# Reading an antibody interface on an HxlR-type helix-turn-helix protein

A phenylalanine sits on one of the target's helices, offering a flat, greasy ring in otherwise largely polar surroundings. The target is an HTH hxlR-type domain-containing protein from Pseudomonadota, and the binder is an antibody Fv. All structures and binding outcomes here are computer predictions, not measurements.

Target sequence: MLLILLENCPRRRIHKILDHKWNSMILYLLSQNPLRTGELQRCMPGISKKMLIQSLKELESYGLINRKVYEVIPPHVSYSLTDIGKKVVEPLFMLYEWADQNEEILDTIEKNMQKTK

Starting design: VH: DVQLQESGPSLVKPSQTLSLTCSVTGDSVSNGMWSWIRKFPGNRLEYMGYVYSARHTFYNPSLKSRISITRDTSKNQYYLDLNSVTTEDTATYYCANGLLTYWGQGTLVTVSA VL: DIVLTQSPATLSVTPGNSVSLSCRASQSVYELLHWYQQKSHESPRLLIKFVDERESGIPSRFSGSGSGTDFTLSINSVETEDFGMYFCQQSYSKLFTFGGGTKLEIK

The two are predicted to dock like this:
């Protein structure tokens, strides 16, 4: 029997953390390497700079990513996963691997979404 | 600065297992993905795969069940095992970080009877 | 597999002249295309990431351009230290692939 109705249960708690549109994709990208804001944006076509910065601030406030400012000329900012972030990204590999292997299913779902009247 | 150094035998006999170690300094192997790449005679580069954790690796399909990439966070090392080698596996082997920013110096492994 | 085709295979140039190296992808890799230099007996060195972003310490005479399937590495006023092999690499797929390389040699 699955009990998922409690507001503070682990399933609802992790859902709240990953609920925003770009958060899981940012965590996944940072699992590969530390990245600058511009590099993240180029890996996510369609995200506005405003939305990216908002998501980065949120993930930083959750303690999932680190922000580092390099005092060079020109100055730049780099992001990386925290120890907690590295653990949170592990299940995302499974989700993304499934998606990569099931593009035909995703095509069908997207086609159905477009049929809305 | 991140530095990577390959080590292992330079000569392996056909049908044996090629085993290499990458020692990492300046970063922890628990941070991000860690890759192996090889360069064949004739300048062809082949991405072999990466390790992220004991639960998550990626391997080039051309190497399938012959390859294993593992890590040891206490030694700050990660490893390549390539089983059942043939002379076609003769190459210079490189370790590198996840997006191939930092590379080791490379080690030539010759597969010969 | 995403195939990267580099041309020319060999490019002979007199130092001081400028050159362009081509990399073409078998499908769109968007801007996830990177360039490496490899000199004899050395490991590959990252020059340009994400089409046009120079890695730290890379001279400004190196530049990159392109998108989708057609990419170019340009070297303005080639210096003697620039001779060697140049490879493009895509990171769009988790199976990274490399081009066959362009050898830059003295004319």
């Amino acid at each position: 029997m699955l009990l998922i109705l409690l507001e503070n249960c682990p399933r609802r708690r992790i859902h709240k953390i990953l609920d925003h549109k770009w958060n899981s994709m940012i965590l996944y990208l940072l699992s590969q390497n530390p990245l600058r804001t511009g590099e993240l944006q180029r890996c996510m076509p369609g995200i506005s700079k405003k939305m990216l910065i908002q998501s980065l601030k949120e993930l930083e406030s959750y303690g999932l990513i680190n922000r580092k400012v390099y005092e060079v000329i020109p100055p730049h900012v780099s992001y990386s996963l925290t120890d907690i972030g590295k653990k949170v990204v592990e299940p995302l590999f499974m989700l993304y691997e499934w998606a990569d292997q099931n593009e035909e299913i995703l095509d069908t779902i997207e086609k159905n979404m477009q049929k809305t009247k | 600065d991140v530095q990577l150094q390959e080590s292992g035998p330079s000569l392996v006999k056909p049908s044996q297992t090629l085993s290499l170690t990458c020692s990492v300094t300046g970063d922890s192997v628990s941070n991000g993905m860690w890759s192996w790449i090889r360069k064949f005679p004739g300048n062809r580069l082949e991405y072999m795969g990466y390790v992220y954790s004991a639960r998550h690796t990626f391997y080039n399909p051309s190497l399938k069940s012959r390859i294993s990439i593992t890590r040891d966070t206490s030694k700050n090392q990660y490893y390549l095992d390539l089983n059942s080698v043939t002379t076609e596996d003769t190459a210079t082997y490189y370790c590198a970080n996840g997006l191939l920013t930092y590379w080791g110096q490379g080690t030539l492994v010759t597969v010969s009877a | 597999d995403i195939v990267l085709t580099q041309s020319p295979a060999t490019l002979s140039v007199t130092p001081g002249n400028s050159v362009s190296l081509s990399c073409r992808a078998s499908q769109s890799v968007y801007e996830l295309l990177h360039w490496y230099q490899q000199k004899s007996h050395e490991s590959p060195r990252l020059l340009i990431k994400f089409v046009d972003e120079r890695e730290s310490g890379i001279p400004s005479r190196f530049s990159g351009s392109g998108s989708g399937t057609d990419f170019t590495l340009s070297i303005n006023s080639v210096e003697t230290e620039d001779f060697g092999m140049y490879f493009c690499q895509q990171s769009y797929s988790k199976l990274f692939t490399f081009g066959g390389g362009t050898k830059l040699e003295i004319k």

Numbering runs sequentially along each chain and follows no antibody scheme. Binder residues are labelled heavy or light.

That phenylalanine is target Phe93. At the start, the heavy chain covers it and reaches target Ser31, Gln32, Asn33, Lys86, Val89 and Glu90. The light chain meets a charged patch of target Arg36, Glu39 and Arg42, beside Cys43. Each variant is made from, and compared with, the best design so far, called the working design.

## Variant 1: heavy p.Tyr52Gly / light p.Phe50Trp

Heavy Tyr52, in CDR-H2, packs against target Ser31, Val89, Glu90 and Phe93 and hydrogen-bonds to the backbone of Lys86. Light Phe50, in CDR-L2, lies against target Glu39, Arg42 and Cys43.

The result is a large predicted loss, with no reliable binding pose, and the starting design stays. Glycine removes a well-connected side chain while tryptophan adds bulk at another close contact, so either could be responsible.

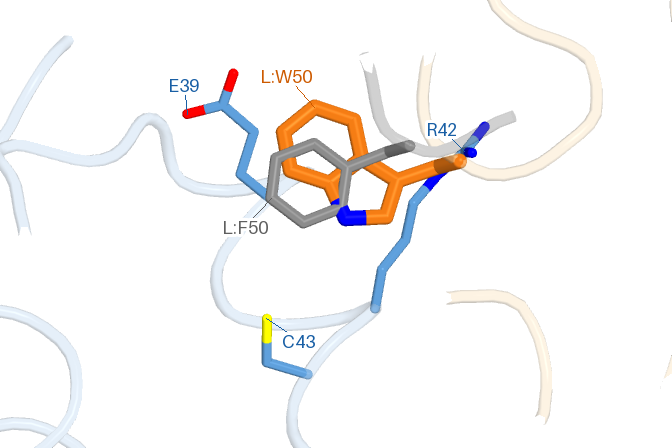
Light p.Phe50Trp beside target Glu39, Arg42 and Cys43, with the old side chain in gray, the new one in orange and target residues in blue. Only one of the repeated predictions is pictured each time, with dashes for its possible hydrogen bonds; the text follows the consensus of the predictions, so the two can differ.

## Variant 2: heavy p.Met33Trp / light p.Glu53Gln

Heavy Met33, in CDR-H1, touches target Gln32 and Phe93. Light Glu53, in CDR-L2, forms salt bridges with target Arg36 and Arg42 but also sits near the like-charged Glu39.

Predicted binding is stronger, and both mutations enter the working design. Heavy Trp33 packs against target Ser31 and Gln32, hydrogen-bonds to Ser31 and pairs its backbone with that of Gln32. Light Gln53 gives up the salt bridges and hydrogen-bonds to target Glu39. A broad ring with a hydrogen-bond donor may suit the first site, and a neutral amide may relieve repulsion at the second, though their contributions cannot be separated.

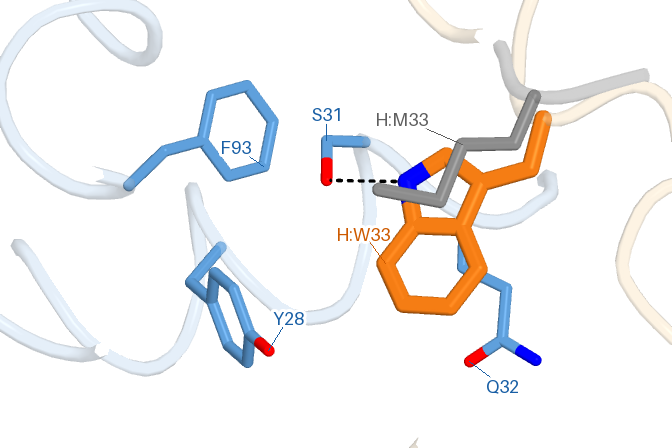
Heavy p.Met33Trp with target Tyr28, Ser31, Gln32 and Phe93.

## Variant 3: heavy p.His56Tyr / p.Gly98Asn

Heavy His56, in CDR-H2, rests against target Phe93. Heavy Gly98, in CDR-H3, makes a backbone hydrogen bond to target Gln32.

This pair is predicted to impair binding severely and is discarded. No convincing pose emerges. Both replacements are larger, so crowding is plausible, as is the loss of glycine's backbone flexibility.

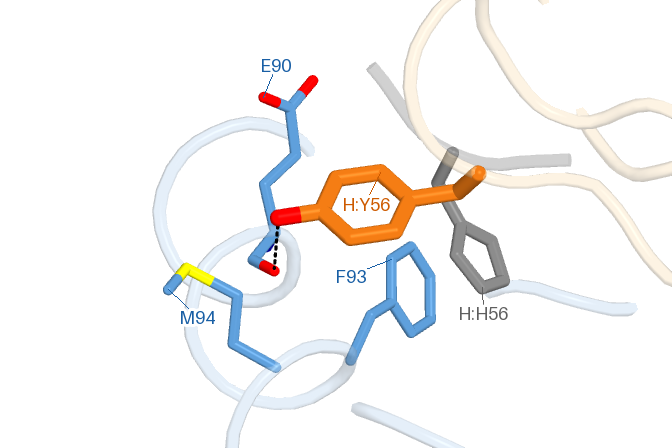
Heavy p.His56Tyr near target Glu90, Phe93 and Met94.

## Variant 4: heavy p.Tyr52Gln

The only mutation here is at heavy Tyr52, which spans target Ser31, Val89, Glu90 and Phe93 and bonds to the Lys86 backbone.

Predicted binding is far weaker, the complex has no dependable pose, and tyrosine stays. This time the loss belongs to one position. Glutamine can hydrogen-bond, but it probably cannot replace a rigid ring that packs broadly while holding a hydroxyl in place.

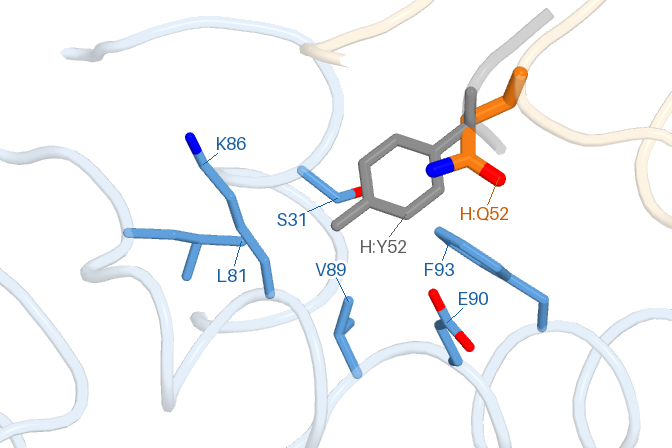
Heavy p.Tyr52Gln among target Ser31, Leu81, Lys86, Val89, Glu90 and Phe93.

## Variant 5: heavy p.Asn97Tyr

Heavy Asn97, at the base of CDR-H3, hydrogen-bonds to Asn33 in a target loop.

The swap brings a predicted gain and joins the working design. Heavy Tyr97 packs against target Asn33, and the backbone of heavy Leu99 now bonds to that same residue, while heavy Gly98 loses its bond to target Gln32. The ring likely helps by covering more of the loop while the nearby backbone supplies a polar partner.

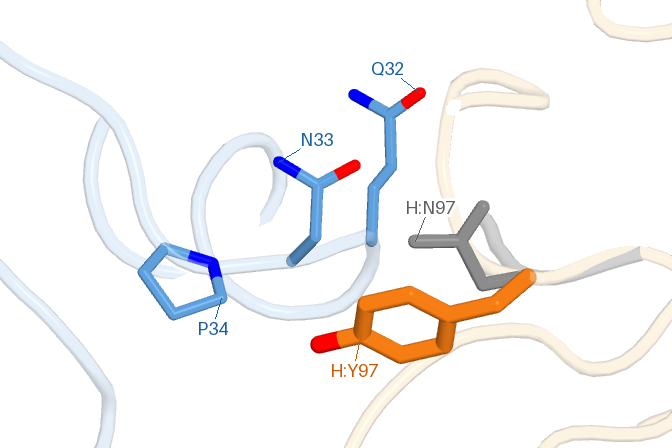
Heavy p.Asn97Tyr beside target Gln32, Asn33 and Pro34.

## Variant 6: heavy p.Tyr52Ile / p.Gly98Ser

Heavy Tyr52 still reaches from target Ser31 to Phe93, while heavy Gly98 now only grazes target Gln32 and Asn33.

A large predicted loss follows, and neither mutation is kept. Heavy Ile52 retains only the contact with target Phe93. Heavy Ser98 bonds to the backbone of target Gln32, but heavy Trp33 loses its backbone pairing, and heavy Tyr97 and Leu99 let go of target Asn33. Hydrophobicity alone seems insufficient at heavy position 52, although the serine may share the blame.

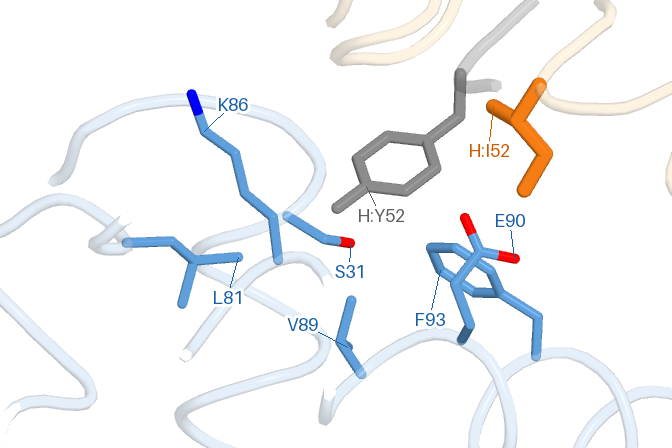
Heavy p.Tyr52Ile with target Ser31, Leu81, Lys86, Val89, Glu90 and Phe93.

## Variant 7: heavy p.Ser30His / light p.Leu32Gln / p.Phe50Tyr

Heavy Ser30 brushes target Lys86. Light Leu32, in CDR-L1, packs against target Cys43, which light Phe50 also covers along with Glu39 and Arg42.

The trio is predicted to impair binding greatly and is dropped. Heavy His30 remains peripheral, and light Gln32 hardly reaches the cysteine. Light Tyr50 keeps a backbone bond to target Arg42 but no longer packs against it, and light Tyr30 loses target Pro45. Added polarity around the cysteine may loosen a patch better served by nonpolar side chains.

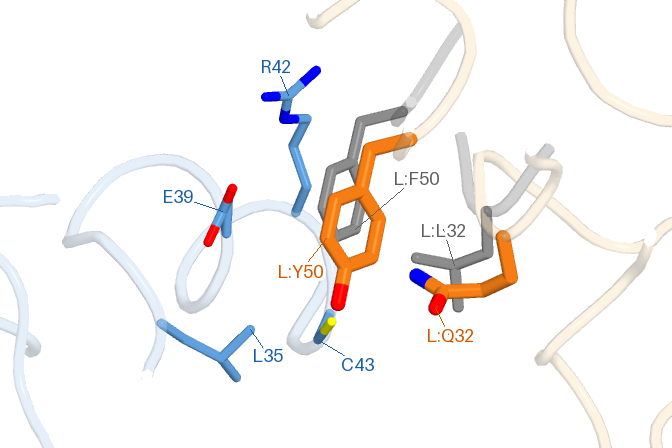
Light p.Phe50Tyr and p.Leu32Gln near target Leu35, Glu39, Arg42 and Cys43.

## Variant 8: heavy p.His56Phe / p.Leu99Pro

Heavy His56 contacts target Phe93, and heavy Leu99 hydrogen-bonds through its backbone to target Asn33.

Predicted binding is weaker, so the working design stands. Heavy Phe56 spreads across target Glu90, Phe93 and Met94, but heavy Tyr52 and Ser53 lose their hold on Glu90. Heavy Pro99, which has no backbone NH, loses the bond to target Asn33. The extra packing may simply come at the expense of more useful contacts.

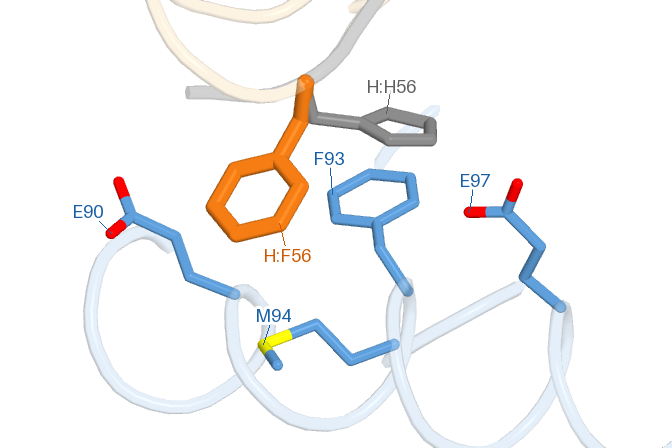
Heavy p.His56Phe alongside target Glu90, Phe93, Met94 and Glu97.

## Variant 9: heavy p.Gly32Ser / light p.Phe96Gln

Both residues make only glancing contact: heavy Gly32 with target Ser31 and Gln32, and light Phe96, in CDR-L3, with target Gln32.

The predicted loss is large, and both are left as they were. Neither replacement gains a firm contact. Meanwhile heavy Asn31 loses its bond to target Lys86, heavy Trp33 its backbone pairing with target Gln32, and heavy Tyr52 its packing against target Ser31. The original residues may matter mainly by shaping the loops around them.

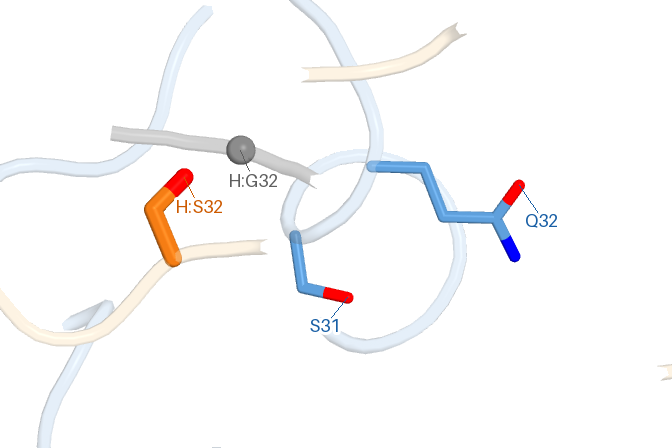
Heavy p.Gly32Ser next to target Ser31 and Gln32.

## Variant 10: heavy p.Gly32Tyr / light p.Gln53Glu

Heavy Gly32 skims target Ser31 and Gln32, and light Gln53 hydrogen-bonds to target Glu39.

Together the mutations give a predicted loss and are set aside. Heavy Tyr32 packs against target Gln32, Asn33 and Pro34, but heavy Tyr97 loses its packing and heavy Trp33 its backbone pairing. That pairing has now vanished with both replacements of heavy Gly32, suggesting that glycine permits the close approach. Light Glu53 recovers a salt bridge to target Arg36, along with the likely repulsion from Glu39.

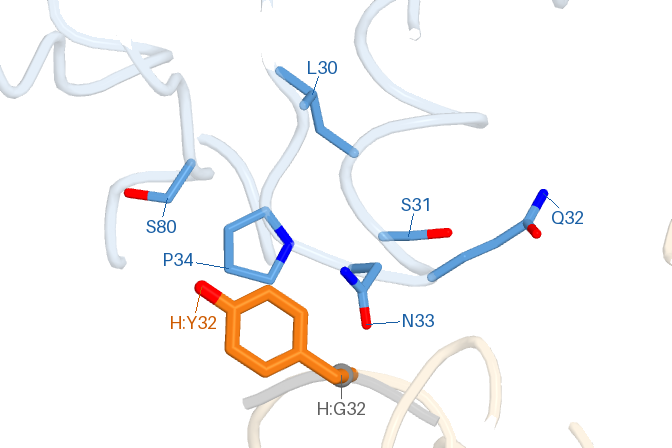
Heavy p.Gly32Tyr with target Leu30, Ser31, Gln32, Asn33, Pro34 and Ser80.

## Variant 11: heavy p.Thr57Asp / p.Tyr97Gly / light p.Tyr30Val

Heavy Thr57 has no consistent target contact. Heavy Tyr97 packs against target Asn33, and light Tyr30 against target Pro45.

Binding is predicted to be much weaker, with no trustworthy pose, and the variant is abandoned. Removing aromatic cover from both target loops is a plausible cause, though the added charge could contribute.

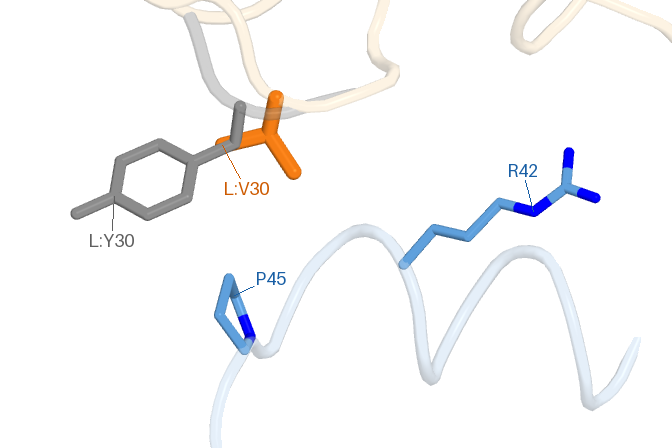
Light p.Tyr30Val near target Arg42 and Pro45.

## Variant 12: light p.Phe50Ile / p.Gln53Glu / p.Phe96Leu

Light Phe50 covers target Glu39, Arg42 and Cys43. Light Gln53 bonds to target Glu39, and light Phe96 just reaches target Gln32.

These mutations produce a large predicted loss and go no further. Light Ile50 holds only target Arg42, light Leu96 has no lasting contact, and light Tyr30 slips off target Pro45. Light Glu53 regains both arginine salt bridges but again sits near target Glu39. Those bridges apparently cannot offset the thinner packing and like-charge contact.

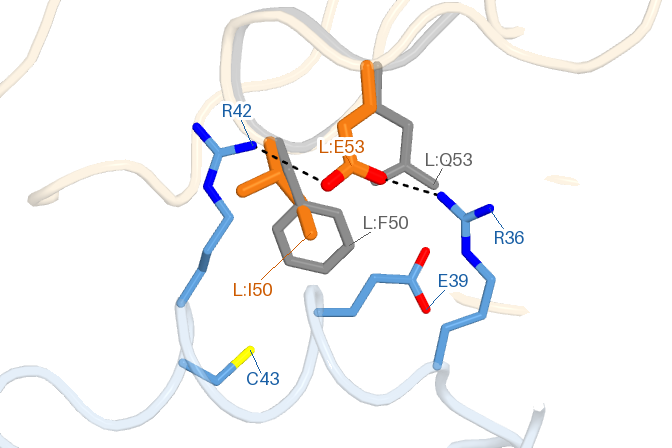
Light p.Phe50Ile and p.Gln53Glu with target Arg36, Glu39, Arg42 and Cys43.

## Variant 13: heavy p.Trp33Phe / p.His56Arg

Heavy Trp33 hydrogen-bonds to target Ser31, packs against Gln32 and pairs with its backbone. Heavy His56 sits against target Phe93.

Predicted binding weakens sharply, leaving no credible pose, and the working design is unchanged. Phenylalanine lacks tryptophan's breadth and its ring NH, while arginine brings a long, charged side chain up to target Phe93. Either could upset the fit.

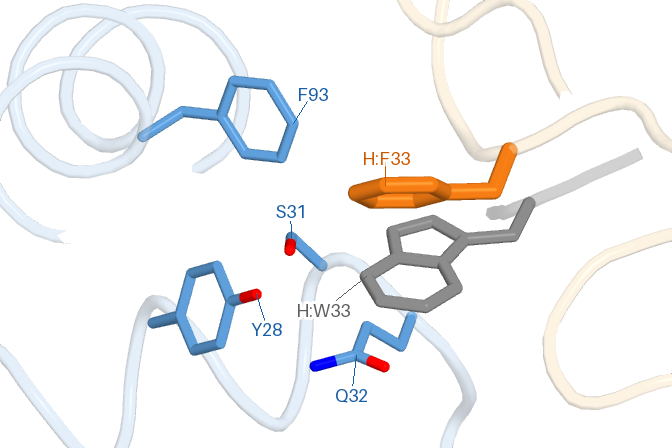
Heavy p.Trp33Phe among target Tyr28, Ser31, Gln32 and Phe93.

## Variant 14: heavy p.Ser30Thr / p.Tyr50Phe / p.His56Ala

Heavy Ser30 lies at the fringe of target Lys86. Heavy Tyr50, in CDR-H2, makes no regular contact, and heavy His56 packs against target Phe93.

The combination is predicted to improve binding and becomes the working design. Heavy Thr30 stays peripheral, while heavy Phe50, Ala56 and Trp33 all pack against target Phe93. Heavy Tyr52 loses its packing against target Glu90, and light Lys94 gains a salt bridge to target Asp100. Trimming a hydroxyl and a ring may let the heavy chain settle around the target's phenylalanine, but no mutation can be credited alone.

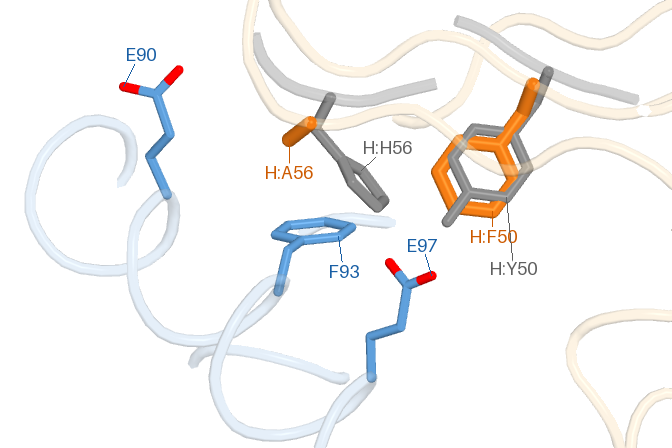
Heavy p.His56Ala and p.Tyr50Phe around target Glu90, Phe93 and Glu97.

## Variant 15: heavy p.Trp33Leu / light p.Val51Ala / p.Gln53Glu

Heavy Trp33 now packs against target Tyr28, Ser31, Gln32 and Phe93, with hydrogen bonds to Ser31 and Gln32. Light Val51 makes no sustained contact, and light Gln53 bonds to target Glu39.

The outcome is a large predicted loss, and none of the three is retained. Heavy Leu33 touches only target Gln32 and Phe93, without either hydrogen bond, and heavy Tyr97 loses target Asn33. Light Ala51 makes no contact, while light Glu53 faces target Glu39 with no compensating salt bridge. Reduced coverage and repulsion probably both contribute.

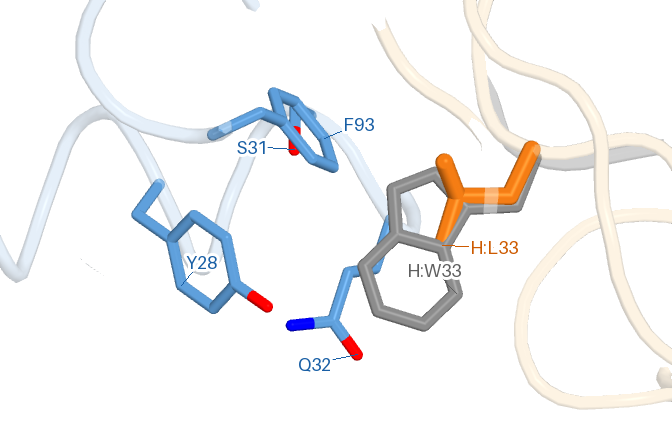
Heavy p.Trp33Leu beside target Tyr28, Ser31, Gln32 and Phe93.

## The final design

Variant 14 is the best overall. It carries heavy p.Ser30Thr / p.Met33Trp / p.Tyr50Phe / p.His56Ala / p.Asn97Tyr and light p.Glu53Gln. Its predicted binding is far stronger than the starting design's, and the modelled interface is moderately confident.

Final sequence: VH: DVQLQESGPSLVKPSQTLSLTCSVTGDSVTNGWWSWIRKFPGNRLEYMGFVYSARATFYNPSLKSRISITRDTSKNQYYLDLNSVTTEDTATYYCAYGLLTYWGQGTLVTVSA VL: DIVLTQSPATLSVTPGNSVSLSCRASQSVYELLHWYQQKSHESPRLLIKFVDQRESGIPSRFSGSGSGTDFTLSINSVETEDFGMYFCQQSYSKLFTFGGGTKLEIK

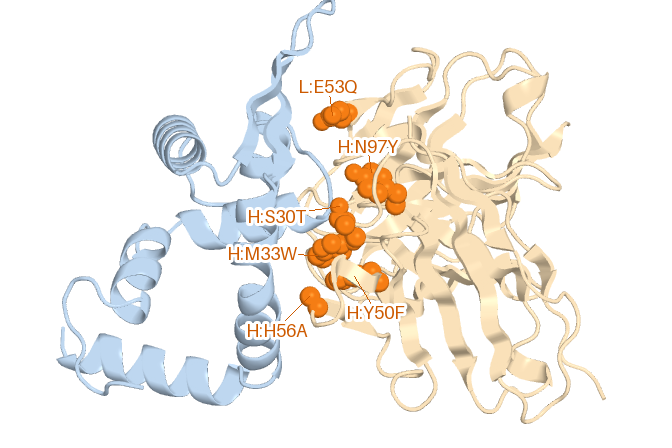
The whole final complex, with the target in pale blue, the binder in pale orange and side chains that differ from the start as orange spheres.

## What this target wants

The predictions favor aromatic packing supported by hydrogen bonds. The clearest evidence, from single mutations, is for tyrosine at heavy 52, spanning target Ser31, Val89 and Phe93, and tyrosine at heavy 97, against target Asn33.

The other preferences rest on combined mutations and are less certain. Around target Phe93, they point to tryptophan at heavy 33, phenylalanine at heavy 50 and a small residue at heavy 56. On the light chain, they favor Phe50 and Leu32 over target Cys43, Tyr30 against target Pro45, and neutral Gln53 beside target Glu39. Salt bridges complete the modelled interface: heavy Arg55 to target Glu90, and light Lys49, Asp52 and Lys94 to target Glu39, Arg42 and Asp100, respectively.

The predictions argue against shrinking the contacting tyrosines or tryptophan, enlarging heavy 56, or returning a negative charge to light 53. They also favor leaving heavy Gly32, heavy Gly98 and light Phe96 alone, since every variant that changes one of these lightly touching residues is predicted to bind more weakly.